The target was a Na-translocating system protein MpsC family protein from Bacillaceae.

Target sequence: MPEEIYSCEINDRTLLVIRNGILVRIEKELIRLGNGDLLKRVKRNLEKGFLHNNSQFEANLNKQIIESFVDWDFDLDKSVILFILNPTEPNKHSFKQIDIE

Starting minibinder: MASKELSLDQLEFAYRKLRRGQRNYDRAYDRAQERVKEAPSDEGKREEAEEGAERIREIIEIYLETLESIDELIEEEEDDN

Here is the predicted structure of the unmutated complex.
């Protein structure tokens, strides 16, 4: 669990999330041993799983997530998420993540 | 809008990462445009390729708008000195 989470609606279509303290001790050791690329792939796959089960988060926002972007900076121990939002529509499944790394 | 709250360091961090993401979408758009040029016109294949490219362009526009908004917030923080 990150030590700090900040969120900000930058405009009416986007929510920016910044997480500090995203690495636990074993993950820091994996990076030190040269396994940062592997760790990043693992974290990306886990984040896909969370985004698929995000209906409570969307209800709390009163908006649908139609796209998301996630990136990590292991040197800074931080991550960024950008959520692209639409008003909630009952007949749409808007939750997708494009992996463009 | 009640915009609280990100520090200057956080705004700069977000800007760098989102600019990288936006440049990756620019490359994806270029490849999508190549698919439009290569798509046969039958069975709606070119139309599907055009729709895919248009979706990527719309995402790029949102990224650019967001980056501009972050840049404005950075300038506000710097001017408060």

All structures and binding effects described here were computed, not measured.

The first mutant, R16D, reversed the charge of a residue on the binder's first helix that only grazed the target's Leu76. It ranked about level with the start, which remained the working design. Asp16 made no lasting contact, suggesting that little depended on this position.

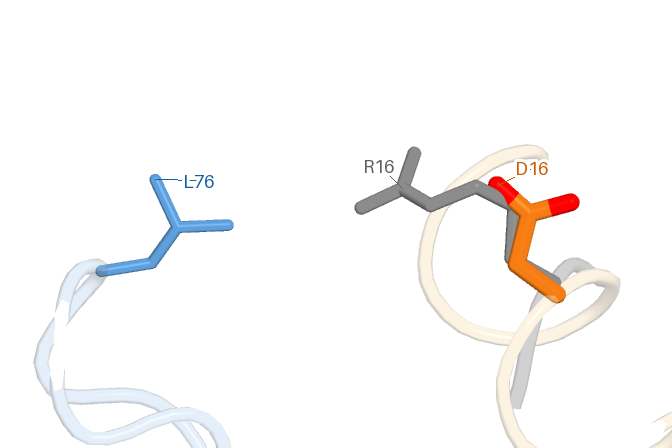
R16D near the target's Leu76, with the old side chain in gray, the new one in orange and target residues in blue. Throughout, dashed lines are the polar contacts of just the one model drawn; some don't hold up in repeat predictions, and the text doesn't count them.

F13S and G21Q came together. The binder's Phe13 had rested against the target's Ile18, Asp73, Leu76, Lys78, Ser79 and Val80, while Gly21 brushed target Phe69. The mutant ranked far lower and was dropped. It had no reliable docked arrangement, plausibly because serine could not fill the ring's space, although the two replacements were not separated.

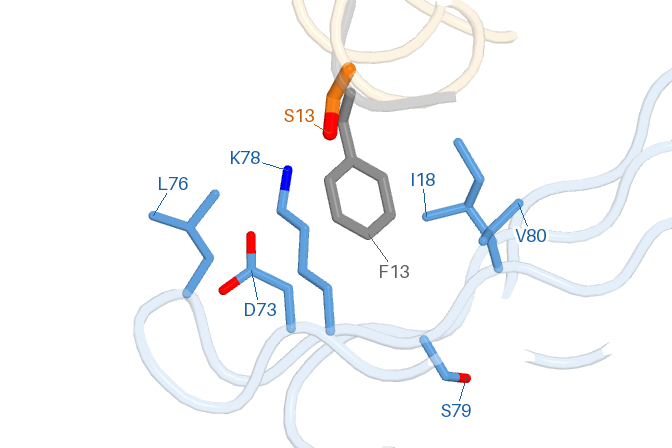
F13S among the target's Ile18, Asp73, Leu76, Lys78, Ser79 and Val80.

F13Q changed only the phenylalanine in that same patch. This mutant was far inferior by the score. Again the binder could not be placed with confidence, which suggested that a flexible polar side chain was a poor substitute for a broad hydrophobic ring.

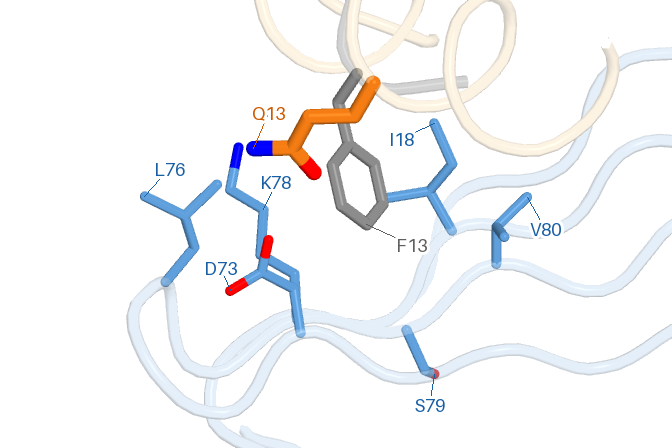
F13Q laid onto the earlier pose, with target residues including Ile18, Leu76 and Val80.

K17L replaced a lysine that lay against the target's Val80 and formed salt bridges with its Asp71 and Asp73. The mutant ranked better and became the working design. Leu17 packed against target Asp71, Trp72 and Val80 in a shifted pose. Binder Arg20 gained a hydrogen bond to the Trp72 backbone, though it neared the target's like-charged Lys40, and binder Tyr25 traded its bond to target Glu67 for contact with Phe69. The new fit apparently outweighed the lost salt bridges.

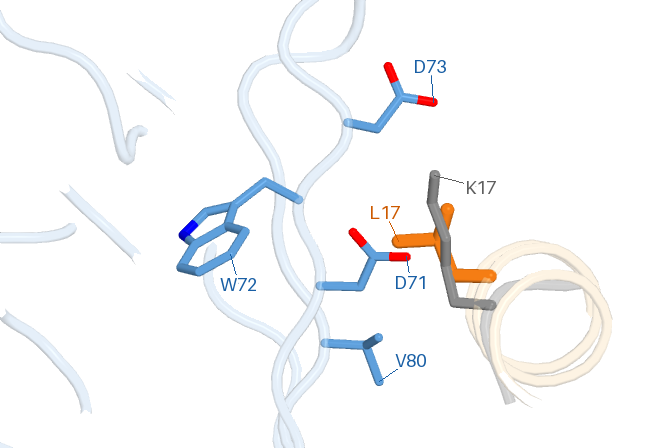
K17L beside the target's Asp71, Trp72, Asp73 and Val80.

Next, Q10V altered a first-helix glutamine that touched the target's Ile18. It ranked far worse than the working design. Val10 still touched Ile18, and a distant salt bridge between binder Arg55 and target Glu67 disappeared. The local contacts did not explain so large a drop; valine's low helix propensity may have contributed.

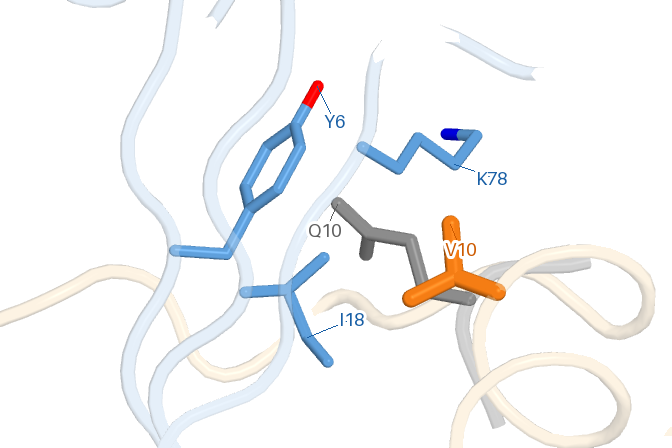
Q10V with the target's Tyr6, Ile18 and Lys78.

L17R was paired with S69L, changing the leucine that met target Asp71, Trp72 and Val80 and a second-helix serine that skimmed target Ile10 and Asn11. The pair ranked lower and was not kept. Leu69 packed against Ile10, and Arg17 formed salt bridges with target Asp71 and Asp73, close to Lys40. Binder Arg20 lost its bonds to Asp71 and Trp72, so the two arginines may have competed for partners.

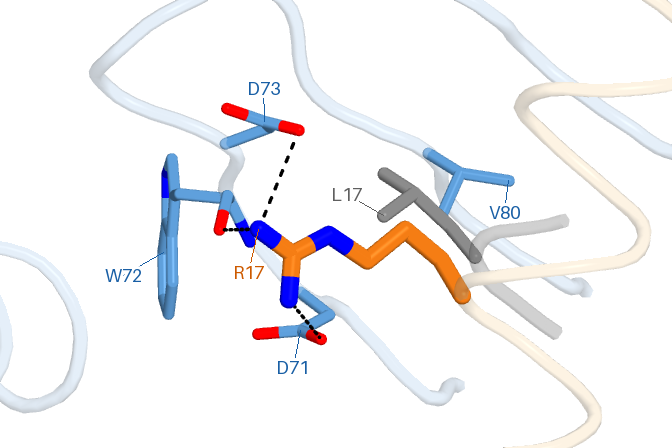
L17R beside the target's Asp71, Trp72, Asp73 and Val80.

Another mutant combined L18Y and R20K. The binder's Leu18 had contacted target Leu82, and its Arg20 had bonded to target Asp71 and the Trp72 backbone. By the score it was far inferior, and no dependable pose emerged. Tyrosine may have been too bulky, or lysine unable to reproduce arginine's bonds, but neither was tested alone.

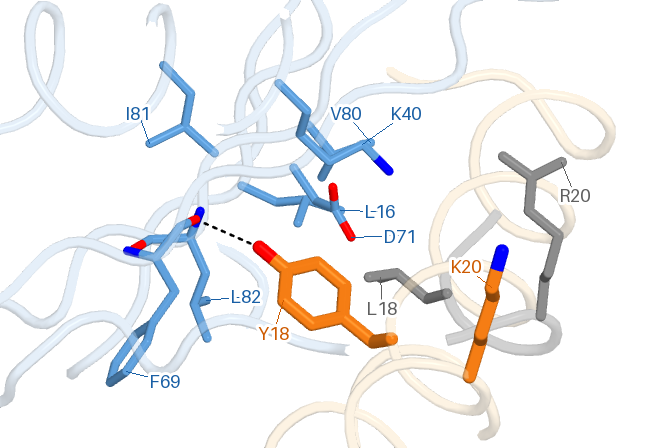
L18Y and R20K with target residues including Lys40, Phe69, Asp71 and Leu82.

E65D shortened a second-helix glutamate that formed a salt bridge with the target's Arg13. The ranking hardly moved, and Glu65 was retained. Asp65 had no stable partner, implying that this bridge was worth little, as is common for ion pairs exposed to water.

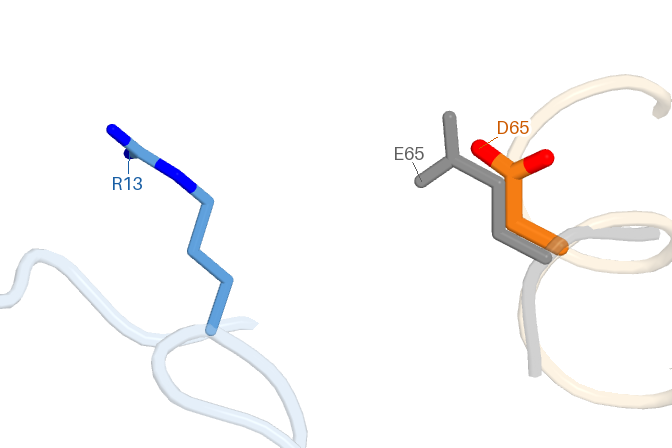
E65D near the target's Arg13.

L17R was then tried alone, again replacing the leucine against target Asp71, Trp72 and Val80. It ranked far lower than the working design. Arg17 bridged to target Asp71 and Asp73 but sat near Lys40, and binder Arg20 lost its bond to the Trp72 backbone. Repulsion and the disturbed neighbor probably cost more than the bridges returned. The milder loss alongside S69L suggested that Leu69 had offered some compensation.

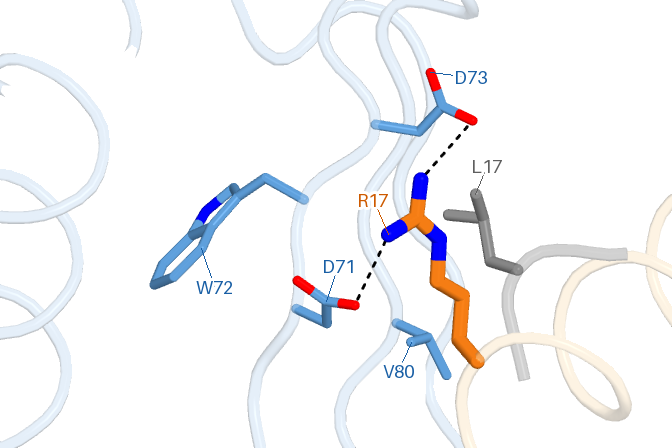
L17R alone, with the target's Asp71, Trp72, Asp73 and Val80.

F13I and L73R changed one residue on each binder helix. Phe13 had touched the target's Ile18, Asp73, Leu76, Lys78 and Ser79, and Leu73 had touched its Ile10. The combination ranked worse and was set aside. Binder Arg73 still reached Ile10, but Ile13 kept only Leu76 and Lys78. That reduced coverage was a likely cause, though L73R could have shared the blame.

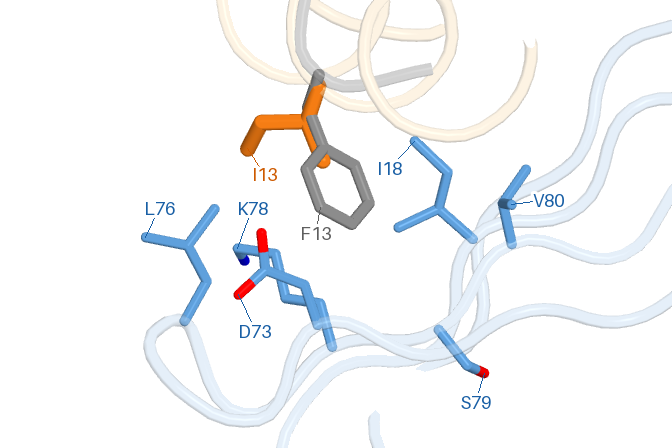
F13I with target residues including Ile18, Leu76 and Lys78.

In the binder's N-terminal loop, K4R replaced a lysine in faint contact with the target's Ser7 and Cys8. It ranked about the same and was not adopted. Arg4 leaned on target Tyr6, a peripheral contact that seemed to add little.

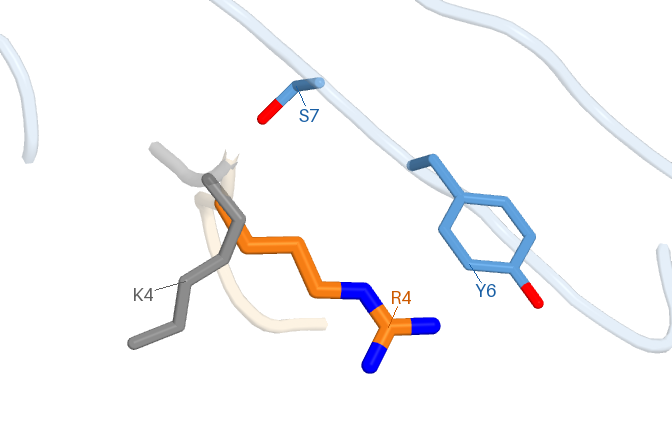
K4R near the target's Tyr6 and Ser7.

A2Q, in the same loop, enlarged an alanine that scarcely reached the target's Ser7. The ranking was essentially unchanged, and the working design stood. Gln2 found no regular partner, consistent with a terminus lying outside the main interface.

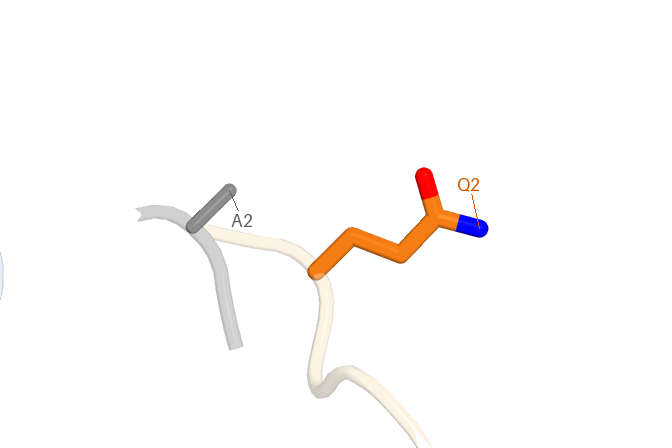
A2Q with the old binder laid onto the new pose and no target residue close enough to draw.

N24R and Y25F altered neighbors on the binder's first helix. Asn24 had made no persistent contact, while Tyr25 lay against the target's Phe69. This mutant ranked higher, and both replacements entered the working design. Phe25 stayed on Phe69, and Arg24 packed against target Phe69 and Arg44, despite the latter's like charge, while hydrogen-bonding to the Val70 backbone. Binder Leu18 also gained contact with Phe69. Arginine's reach plausibly extended the interface, but neither replacement could be credited separately.

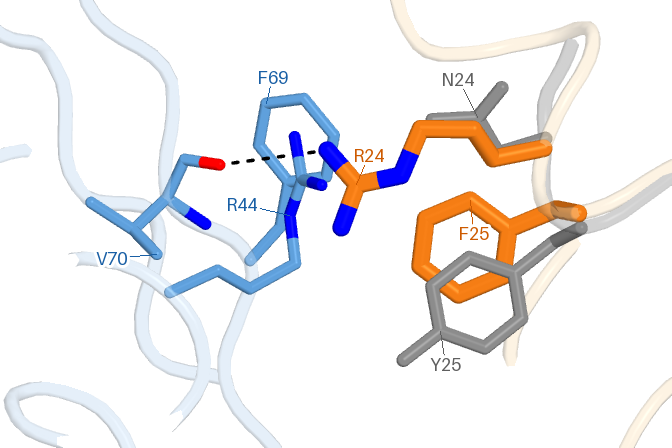
N24R and Y25F with the target's Arg44, Phe69 and Val70, the old binder laid onto the new pose.

L17M and G21F followed. Binder Leu17 now touched the target's Asp71, Trp72, Asp73 and Val80, and Gly21 only grazed its Phe69. The mutant ranked on a par with the working design and was not carried forward. Met17 kept leucine's partners, and Phe21 met target Phe69, Val70 and Asp71. However, binder Leu18, Arg20 and Arg24 each lost contact with a partner, so gains and losses may have cancelled.

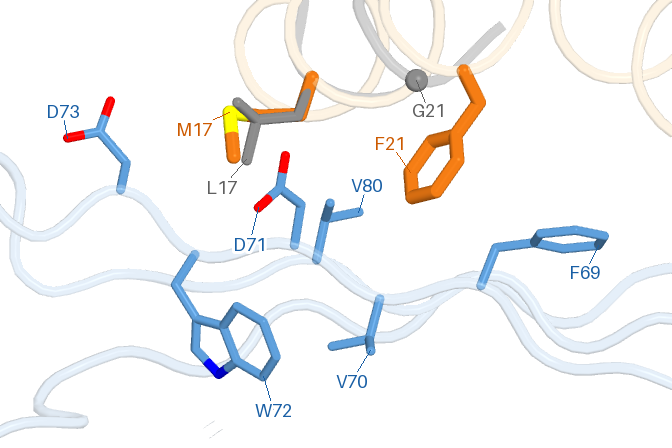
L17M and G21F with target residues including Phe69, Asp71, Trp72 and Val80.

E5P and R55Y replaced a loop glutamate with no settled contact and a second-helix arginine that lightly touched the target's Ile66. The result was neither superior nor inferior by the score, so neither was kept. Pro5 stayed clear of the target, while Tyr55 packed against its Glu67 and hydrogen-bonded to it, without evident benefit.

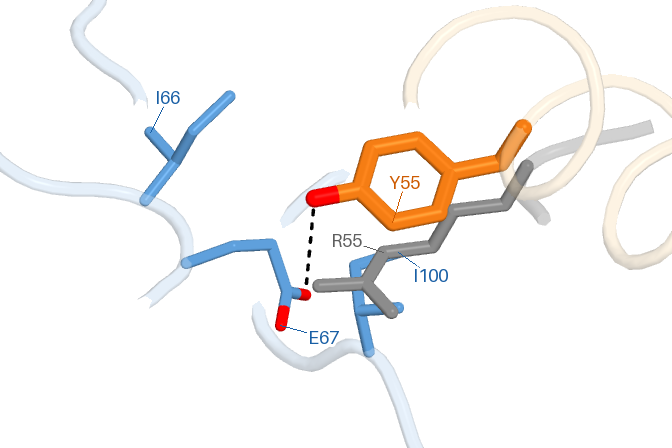
R55Y near the target's Ile66, Glu67 and Ile100.

G21F returned with D26E, changing the glycine beside target Phe69 and an aspartate that did not engage the target. This mutant ranked far worse. Glu26 remained unengaged, and Phe21 met target Val70 and Asp71 but not Phe69. Binder Leu18 and Arg24 lost their packing against Phe69, and Arg24 also against target Arg44. The ring may have crowded its neighbors, yet it had been tolerated alongside the more flexible Met17, and an effect of D26E could not be excluded.

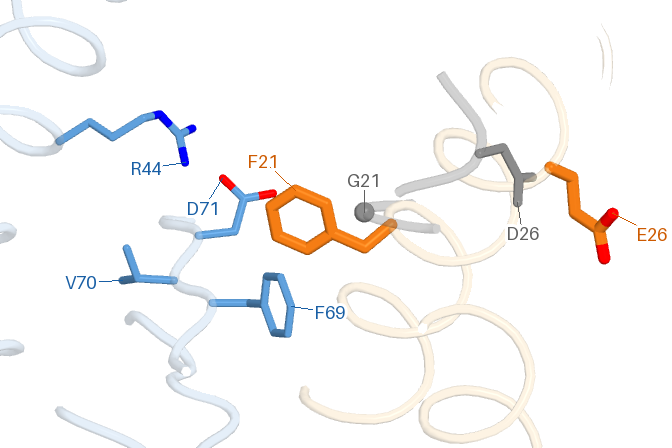
G21F and D26E with the target's Arg44, Phe69, Val70 and Asp71.

The best design overall carried K17L, N24R and Y25F. It ranked far better than the start, and its interface was predicted with confidence.

Final sequence: MASKELSLDQLEFAYRLLRRGQRRFDRAYDRAQERVKEAPSDEGKREEAEEGAERIREIIEIYLETLESIDELIEEEEDDN

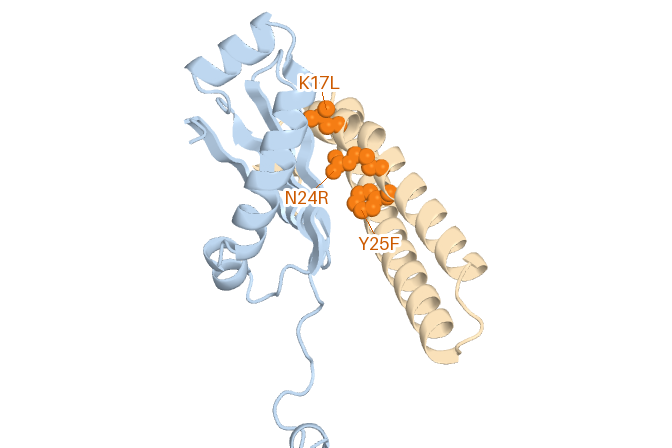
The final complex, with the target in pale blue, the binder in pale orange and side chains that differ from the start as orange spheres.

The predictions favored a largely hydrophobic first helix laid across the target's strands. Binder position 13 did best with phenylalanine, spanning target Ile18, Leu76 and Lys78. Position 17 favored an uncharged, nonpolar side chain over target Val80, despite the aspartates nearby. Binder Leu18, Arg24 and Phe25 gathered around target Phe69, the last two supported only as a pair, and the long side chains of Arg20 and Arg24 bonded to the target's backbone. On the second helix, Ile59, Ile62, Tyr63, Thr66 and Ile70 covered a surface including target Ile10, Phe69, Leu82 and Ile84, although they were never varied.

The predictions argued against polar or smaller residues at binder position 13, positive charge at 17 and valine in place of Gln10. They also counselled caution over changing Leu18 and Arg20 together or adding bulk at Gly21. The replacements tried at binder positions 2, 4, 5, 16, 55 and 65 made little difference. Overall, predicted binding appeared to depend more on well-fitted nonpolar packing and backbone hydrogen bonds than on extra salt bridges.